Interviewer: The target is bacterial glycine cleavage system protein H: MALEYQHLEFTEAFWWSRPQGRHLRLGITRVAAEALTYVTRVELLEVGTVFRRAQPVGTIESQKAVSDLFAPLSGRVVEHNPALRDRPFLVNSDPEGEGWLLLVERLDANHGPEEVG

The starting minibinder is: QSEEELRRRIRGNRIGGNIYLQLFVIYRRTREEGYSKEEILSRIREVYLEFRRENPEAADFGYEMVLEEAAR

In silico complex, binder last:
């Protein structure tokens, strides 16, 4: 189990999100990318997978370690960043631009097109 | 190098990586709030020692990396 600290702002310090139509683009912040150092591999849940807040949505491998990525919100994976397969270092060099991780459909607070109930 | 030993090492590195990432980000965030390095490191040390008791298989590199960041 990942440790949960008194600072409830870890998720906000680790992730950024930006609206893109009805979806959200997610990535990690510059501080988070700096902590990871040289990223060598990113693995993410398959497109179409539904996930809940705090659920593992992927892993990042770096020169230091392999770390889990925990979802900042509930949603469905719409798209991966295809560039990360060949150029995972984009997470370090441009984490808030070309190094984005996922496009998602948010599900917990919104009634998305495929949401039932 | 049995398969079980390899799996155990991989899990320990995963757990160690997770705690390192959390401590680093929390350290940087808390410094921005105006707390001194000494205050933050004292609190992180207590949390890390408790974590180590609960996760003896975790790779032990997260606390030292936070110390290196704090030394800058």
């Amino acid at each position: 189990m990942a440790l949960e600290y008194q600072h409830l702002e870890f998720t906000e310090a680790f992730w950024w999100s930006r609206p893109q139509g009805r979806h959200l683009r997610l990535g990690i912040t510059r501080v988070a990318a700096e902590a990871l150092t040289y990223v060598t591999r990113v693995e993410l849940l398959e497109v179409g997978t539904v996930f809940r807040r705090a659920q593992p949505v992927g892993t990042i491998e770096s020169q230091k370690a392999v770390s889990d990525l925990f979802a900042p919100l509930s949603g469905r994976v719409v798209e991966h960043n295809p560039a990360l397969r060949d150029r995972p270092f984009l997470v370090n060099s441009d984490p808030e631009g070309e190094g984005w991780l996922l496009l998602v459909e948010r599900l917990d607070a919104n009634h998305g097109p495929e949401e039932v109930g | 190098q049995s398969e079980e030993e390899l799996r155990r090492r991989i899990r320990g590195n995963r757990i160690g990586g997770n705690i390192y990432l959390q401590l680093f980000v929390i350290y940087r965030r808390t410094r921005e709030e105006g707390y001194s390095k000494e205050e933050i490191l004292s609190r992180i040390r207590e949390v890390y020692l408790e974590f180590r008791r609960e996760n003896p298989e975790a790779a032990d590199f997260g606390y030292e990396m936070v110390l290196e960041e704090a030394a800058r």

All structures and binding effects here are computed rather than measured.

The binder's L21 rests against target F14, A35 and L36. Would L21Y be expected to mature affinity?

Designer: No, predicted affinity erodes sharply, and the parent stays. The mutant has no reliable placement, perhaps because tyrosine is too bulky for this hydrophobic patch.

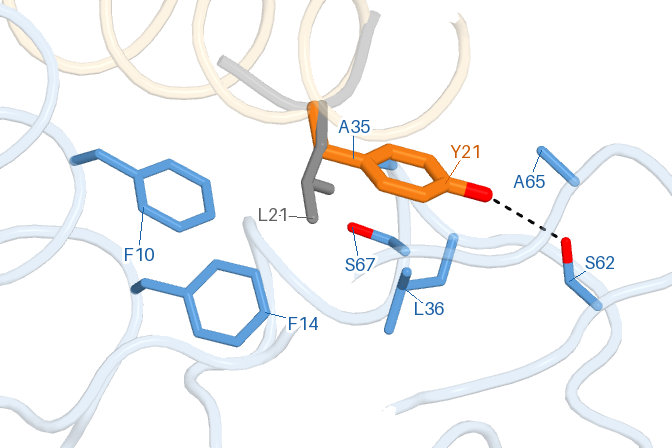
L21Y, with the old side chain gray, the new one orange, and target residues including F14, A35 and L36 blue. Dashes in these pictures mark polar contacts in a single prediction; the discussion ignores those that don't recur across predictions.

Interviewer: Binder Q22 touches target Y5 and F10. Does Q22F improve predicted binding, or is it a liability?

Designer: It improves predicted binding, and this mutant becomes the parent. F22 meets target L3, Q6 and F10, though binder I26 leaves target Y5. The ring probably adds hydrophobic packing in this setting.

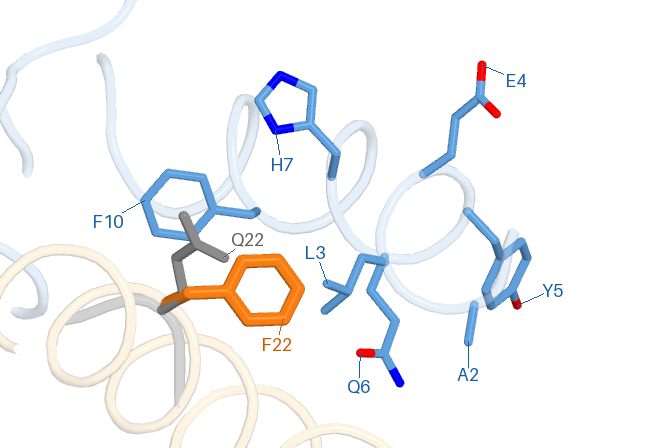
Q22F with target L3, Y5, Q6 and F10.

Interviewer: Binder V25 sits against target F10 and A13. Does V25F damage modelled binding?

Designer: It does; predicted binding suffers badly, so valine stays. No clear pose emerges. In this parent the ring may lack room, with the binder's F22 about a helical turn away.

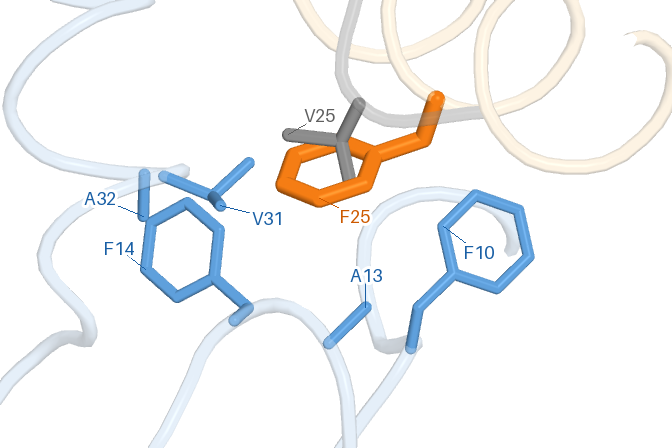
V25F with target F10, A13 and F14.

Interviewer: Binder L21 now contacts target F14, A35, L36 and S67. How does L21F alter recognition?

Designer: Predicted recognition worsens greatly, with no dependable pose, and leucine is kept. Since both aromatic replacements fail, the likely problem is the ring's size or shape rather than tyrosine's hydroxyl.

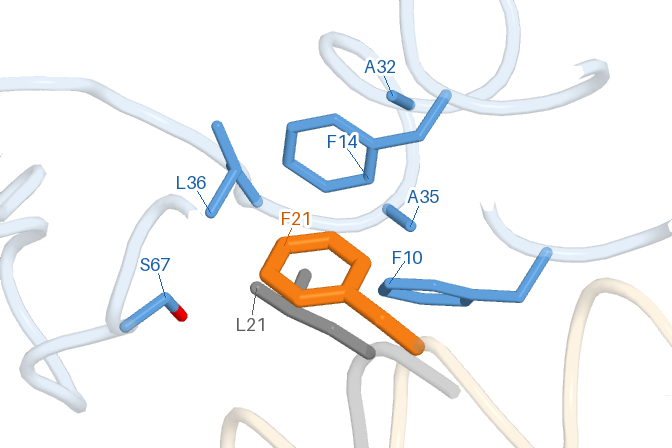
L21F with target F14, A35, L36 and S67.

Interviewer: Binder R14 lies along target V66, S67 and D68, forming a salt bridge with D68. Is R14V favourable or unfavourable?

Designer: Strongly unfavourable in the prediction, so it is dropped. The binder's placement becomes uncertain, plausibly because valine has neither the reach nor the charge to engage that target strand.

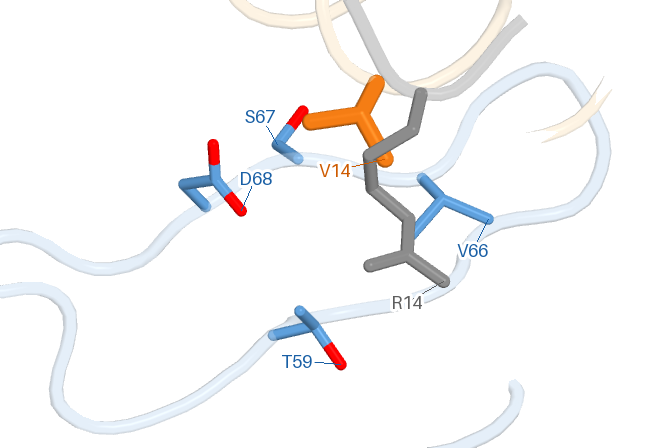
R14V with target V66, S67 and D68.

Interviewer: Binder F22 touches target L3, Q6 and F10, binder I26 also touches F10, and binder E33 lies near the like-charged target E9. Is the mutant with F22L, I26V and E33L predicted to be the better binder?

Designer: No, it is predicted far worse, and the parent stands. L22 keeps only target F10, V26 and L33 make no lasting contact, and binder F51 loses target L3. Lost packing may outweigh any relief of repulsion, but the mutations' effects can't be separated.

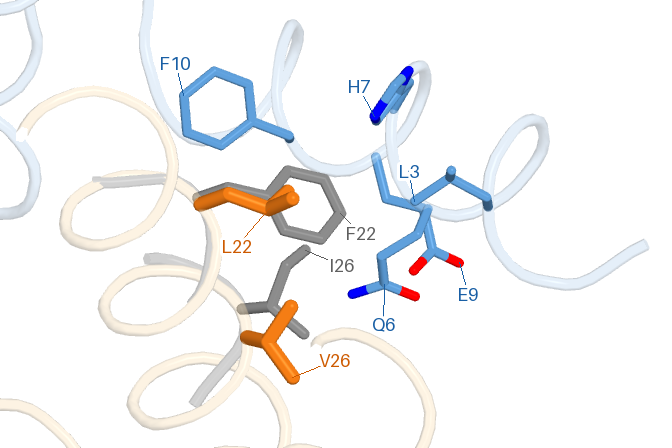
F22L and I26V with target L3, Q6 and F10.

Interviewer: F51, on the binder's second helix, touches target L3. Would F51Y be expected to mature affinity?

Designer: No, it erodes predicted affinity, so phenylalanine stays. Y51 has no consistent target contact; its hydroxyl may be unwelcome beside a leucine.

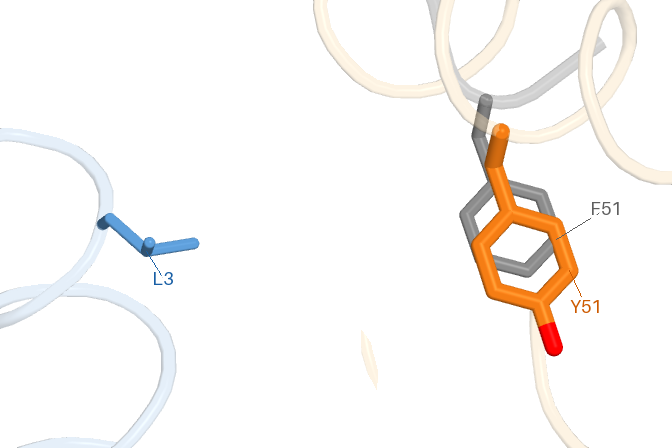
F51Y with target L3.

Interviewer: Binder F22 meets target L3, Q6 and F10, binder F24 meets target A35, and binder F51 meets target L3. Is combining F22Y, F24R and F51V an improvement or a liability?

Designer: It's a predicted liability and isn't kept. Y22 touches target F10 and F14, R24 touches target A35 and hydrogen-bonds to its backbone, and V51 loses contact. Binder V25 gains packing and binder R43 pairs with target E9, but binder G17 and Y20 lose hydrogen bonds to target S67 and A35. The gains apparently don't cover the losses, though no single mutation can be blamed.

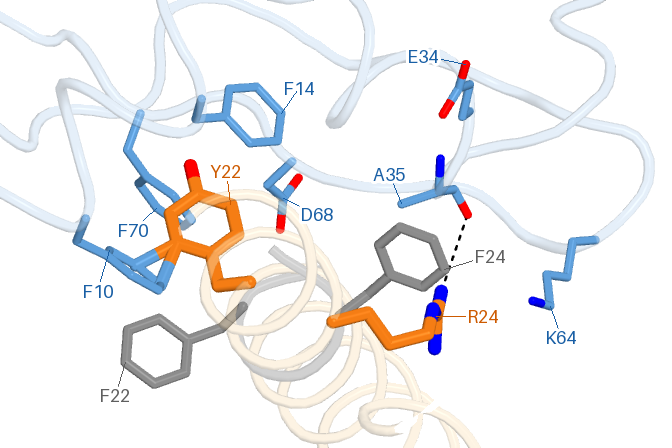
F22Y and F24R with target F10, F14 and A35.

Interviewer: Binder I26 leans on target F10. Assess whether I26H damages modelled binding.

Designer: It does; predicted binding suffers severely, and isoleucine remains. There is no trustworthy pose, perhaps because polar histidine is a poor substitute for an aliphatic chain against that ring.

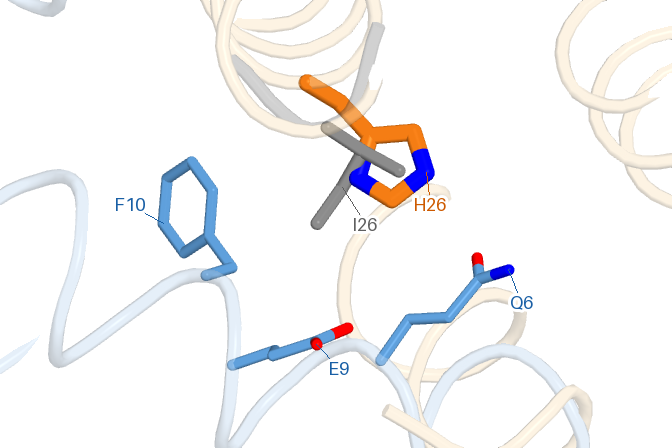
I26H laid onto the parent's pose, with target Q6, E9 and F10.

Interviewer: The backbone of binder G17 hydrogen-bonds to target S67, while binder F24 and R29 touch target A35 and A13 respectively. How do G17I, F24W and R29M together alter recognition?

Designer: Modelled recognition worsens greatly, so none is kept. The mutant finds no convincing placement. A side chain at 17 might obstruct the backbone's close approach, but the other mutations could also be responsible.

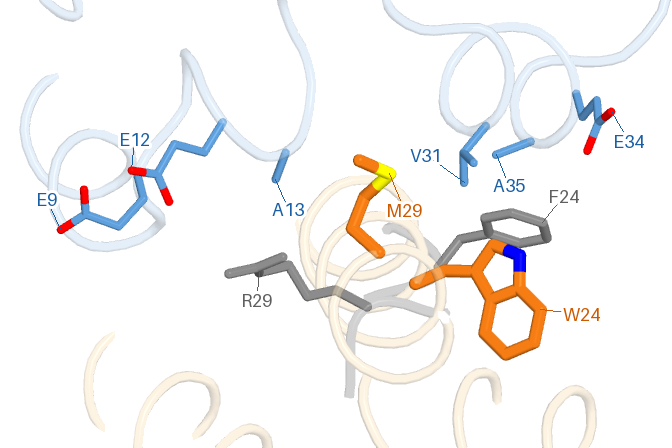
R29M and F24W with target E9, A13 and A35.

Interviewer: Binder E32 just grazes target V31, binder F51 touches target L3, and binder M65 touches target K64. Are E32Q, F51D and M65Y together favourable or unfavourable?

Designer: They are predicted to be very unfavourable, and the parent is unchanged. With no reliable pose, contacts can't explain it. A charge at the formerly hydrophobic position 51 is one suspect.

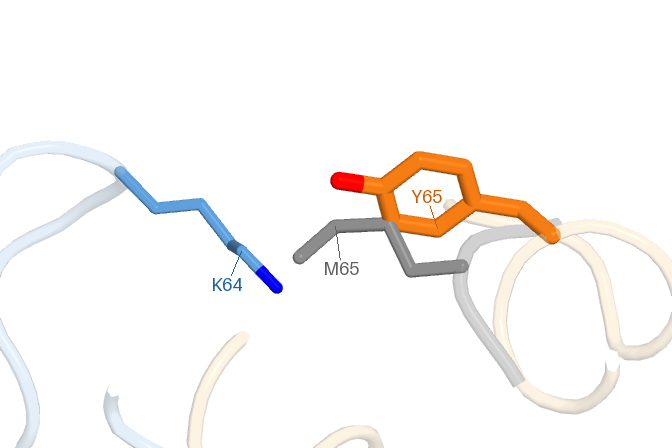
M65Y with target K64.

Interviewer: Binder F24 covers target A35. Is the F24D mutant predicted to be the better binder?

Designer: No, it is predicted much worse and is discarded. Its docking is uncertain. Aspartate removes hydrophobic surface and may be repelled by the nearby target E34.

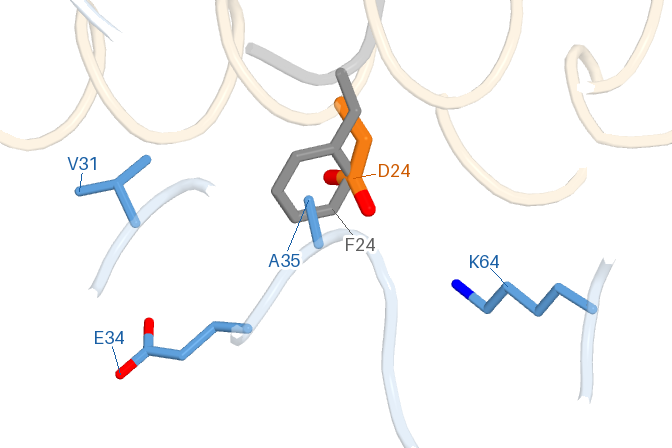
F24D with target V31, E34 and A35.

Interviewer: M65, on the binder's third helix, rests on target K64. Would M65L be expected to mature affinity?

Designer: Yes, it matures predicted affinity and gives the new parent. Yet L65 makes no steady target contact here, and binder F22 loses target Q6, so the contacts don't explain the gain.

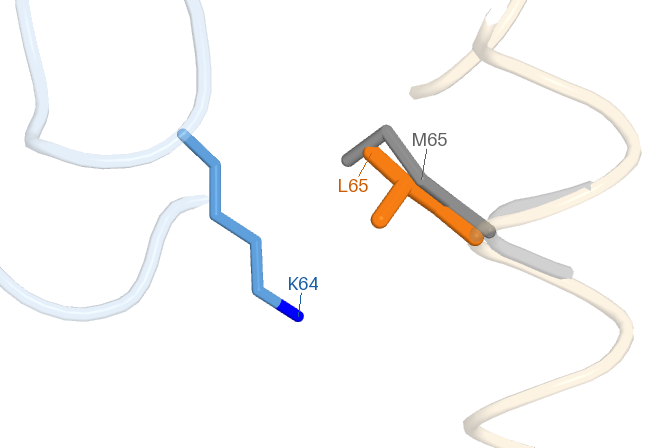
M65L with target K64.

Interviewer: V47, on the binder's second helix, touches target L3. Is V47A an improvement or a liability?

Designer: It's a predicted liability, so valine stays. A47 loses contact, and binder L21, V25 and I26 lose target A35, A13 and F10 respectively. Valine may help brace the first helix against the target.

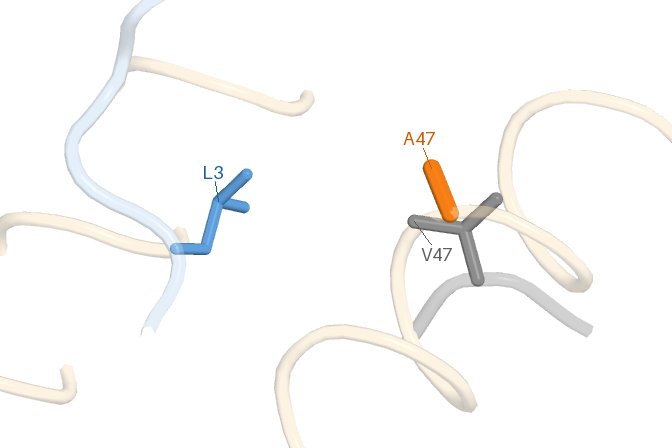
V47A with target L3.

Interviewer: Binder G17 hydrogen-bonds to target S67. Binder N18 hydrogen-bonds to target D68 and touches target F70, and binder Y20 lies on target A35, bonding to its backbone. Do G17Y, N18Y and Y20L together damage modelled binding?

Designer: They do; predicted binding suffers heavily, and all are dropped. No credible pose remains. Added bulk beside the target strand and lost hydrogen bonds are both plausible causes.

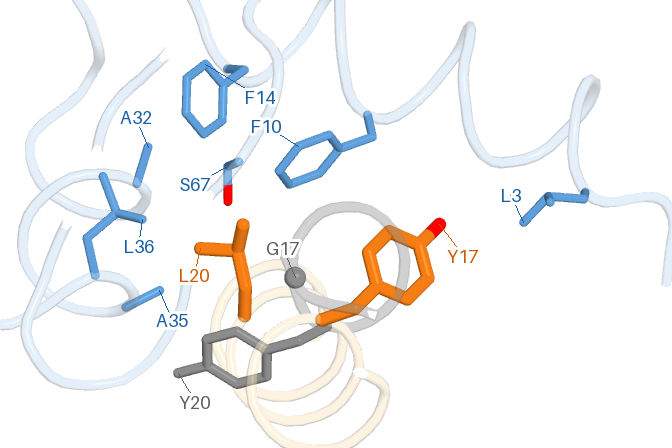
G17Y and Y20L with target A35, L36 and S67.

Interviewer: Binder F22 touches target L3 and F10, binder V25 touches target F10 and A13, and N55, in a binder loop, has no regular contact. How do F22Q, V25F and N55D alter recognition?

Designer: Predicted recognition improves, and this becomes the parent. Q22 meets target Q6 and F10, F25 spreads across target F10, A13, F14, V31 and A32, and D55 stays out of contact. Binder R29 and E69 gain salt bridges to target E9 and K64, while some contacts with target S67 and D68 go.

V25F alone fails in the F22 background, so context matters. Restoring glutamine may make room for the ring, although N55D and the inherited M65L also distinguish these mutants.

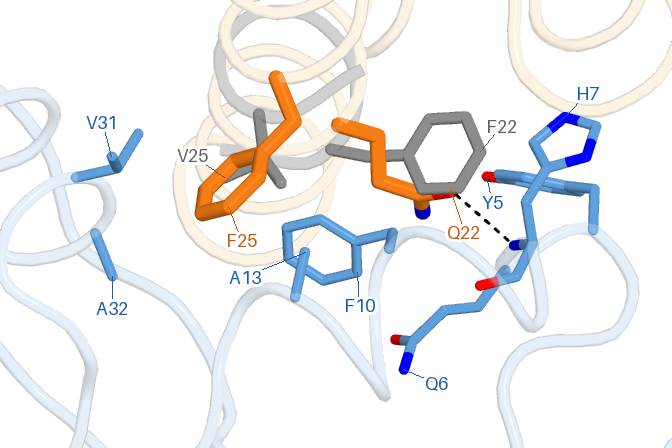
V25F and F22Q with target Q6, F10, A13, V31 and A32.

Interviewer: Binder Y20 lies against target A35 and K64 and hydrogen-bonds to the A35 backbone. Is Y20K favourable or unfavourable?

Designer: Highly unfavourable as modelled, so tyrosine stays. K20 keeps the hydrogen bond but loses the packing. Binder G17 and N18 regain hydrogen bonds, while binder F24 loses target V31 and binder E69 loses target K64. The ring's packing probably matters, and lysine may also repel K64.

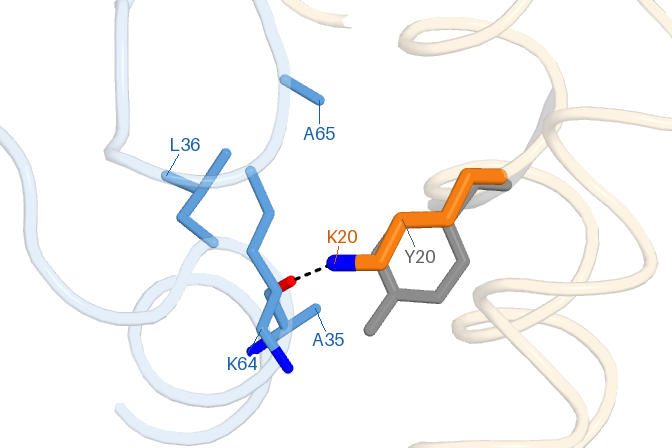
Y20K with target A35 and K64.

Interviewer: Binder F25 contacts target F10, A13, F14, V31 and A32, binder R29 pairs with target E9, and binder E54 has no stable contact. Is the mutant with F25Y, R29M and E54D predicted to be the better binder?

Designer: No, it is predicted far worse, and the parent stands. The pose shifts, Y25 keeps only target A13, and neither M29 nor D54 holds a contact. A hydroxyl in a hydrophobic patch and the lost salt bridge could each contribute.

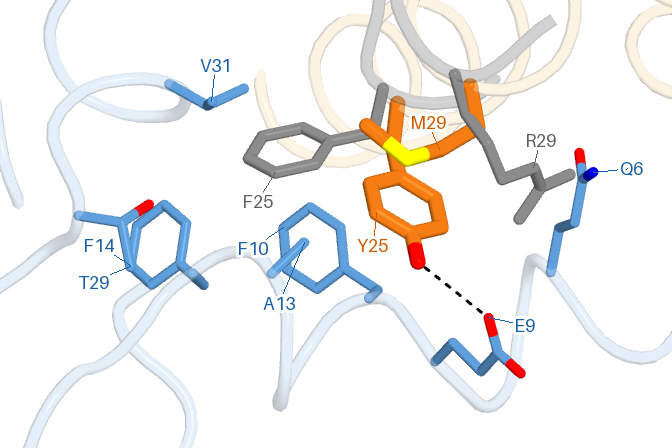
F25Y and R29M with target E9, F10, A13 and F14.

Interviewer: Which design is best overall?

Designer: The one carrying V25F, N55D and M65L, with position 22 back to glutamine. It is predicted to bind far better than the start, with a confidently modelled interface: QSEEELRRRIRGNRIGGNIYLQLFFIYRRTREEGYSKEEILSRIREVYLEFRREDPEAADFGYELVLEEAAR

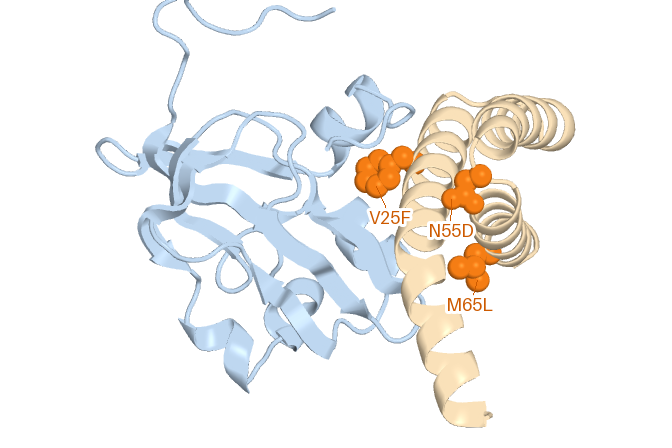
The final complex, with the target pale blue, the binder pale orange and side chains that differ from the start as orange spheres.

Interviewer: What does this target want from a binder?

Designer: The predictions favour a first helix with a closely fitted hydrophobic face. Binder L21 sits on target F10, A35 and L36, the rings of binder Y20 and F24 cover target A35, and binder F25 fills the patch between target F10 and A32. A phenylalanine appears to suit either 22 or 25, but the mutant with both fares badly.

Around that face they favour complementary charges: binder R14, R28 and R29 against target D68, E34 and E9, and binder E69 against target K64. Of those, only R14 is tested alone. They also favour keeping the binder's hydrophobic I26, V47 and F51, with leucine at 65.

They disfavour aromatic rings at binder position 21, valine at 14, lysine at 20, aspartate at 24, histidine at 26, alanine at 47 and tyrosine at 51. Bulk at 17 and tyrosine at 25 also look risky, though that evidence comes only from combined mutations.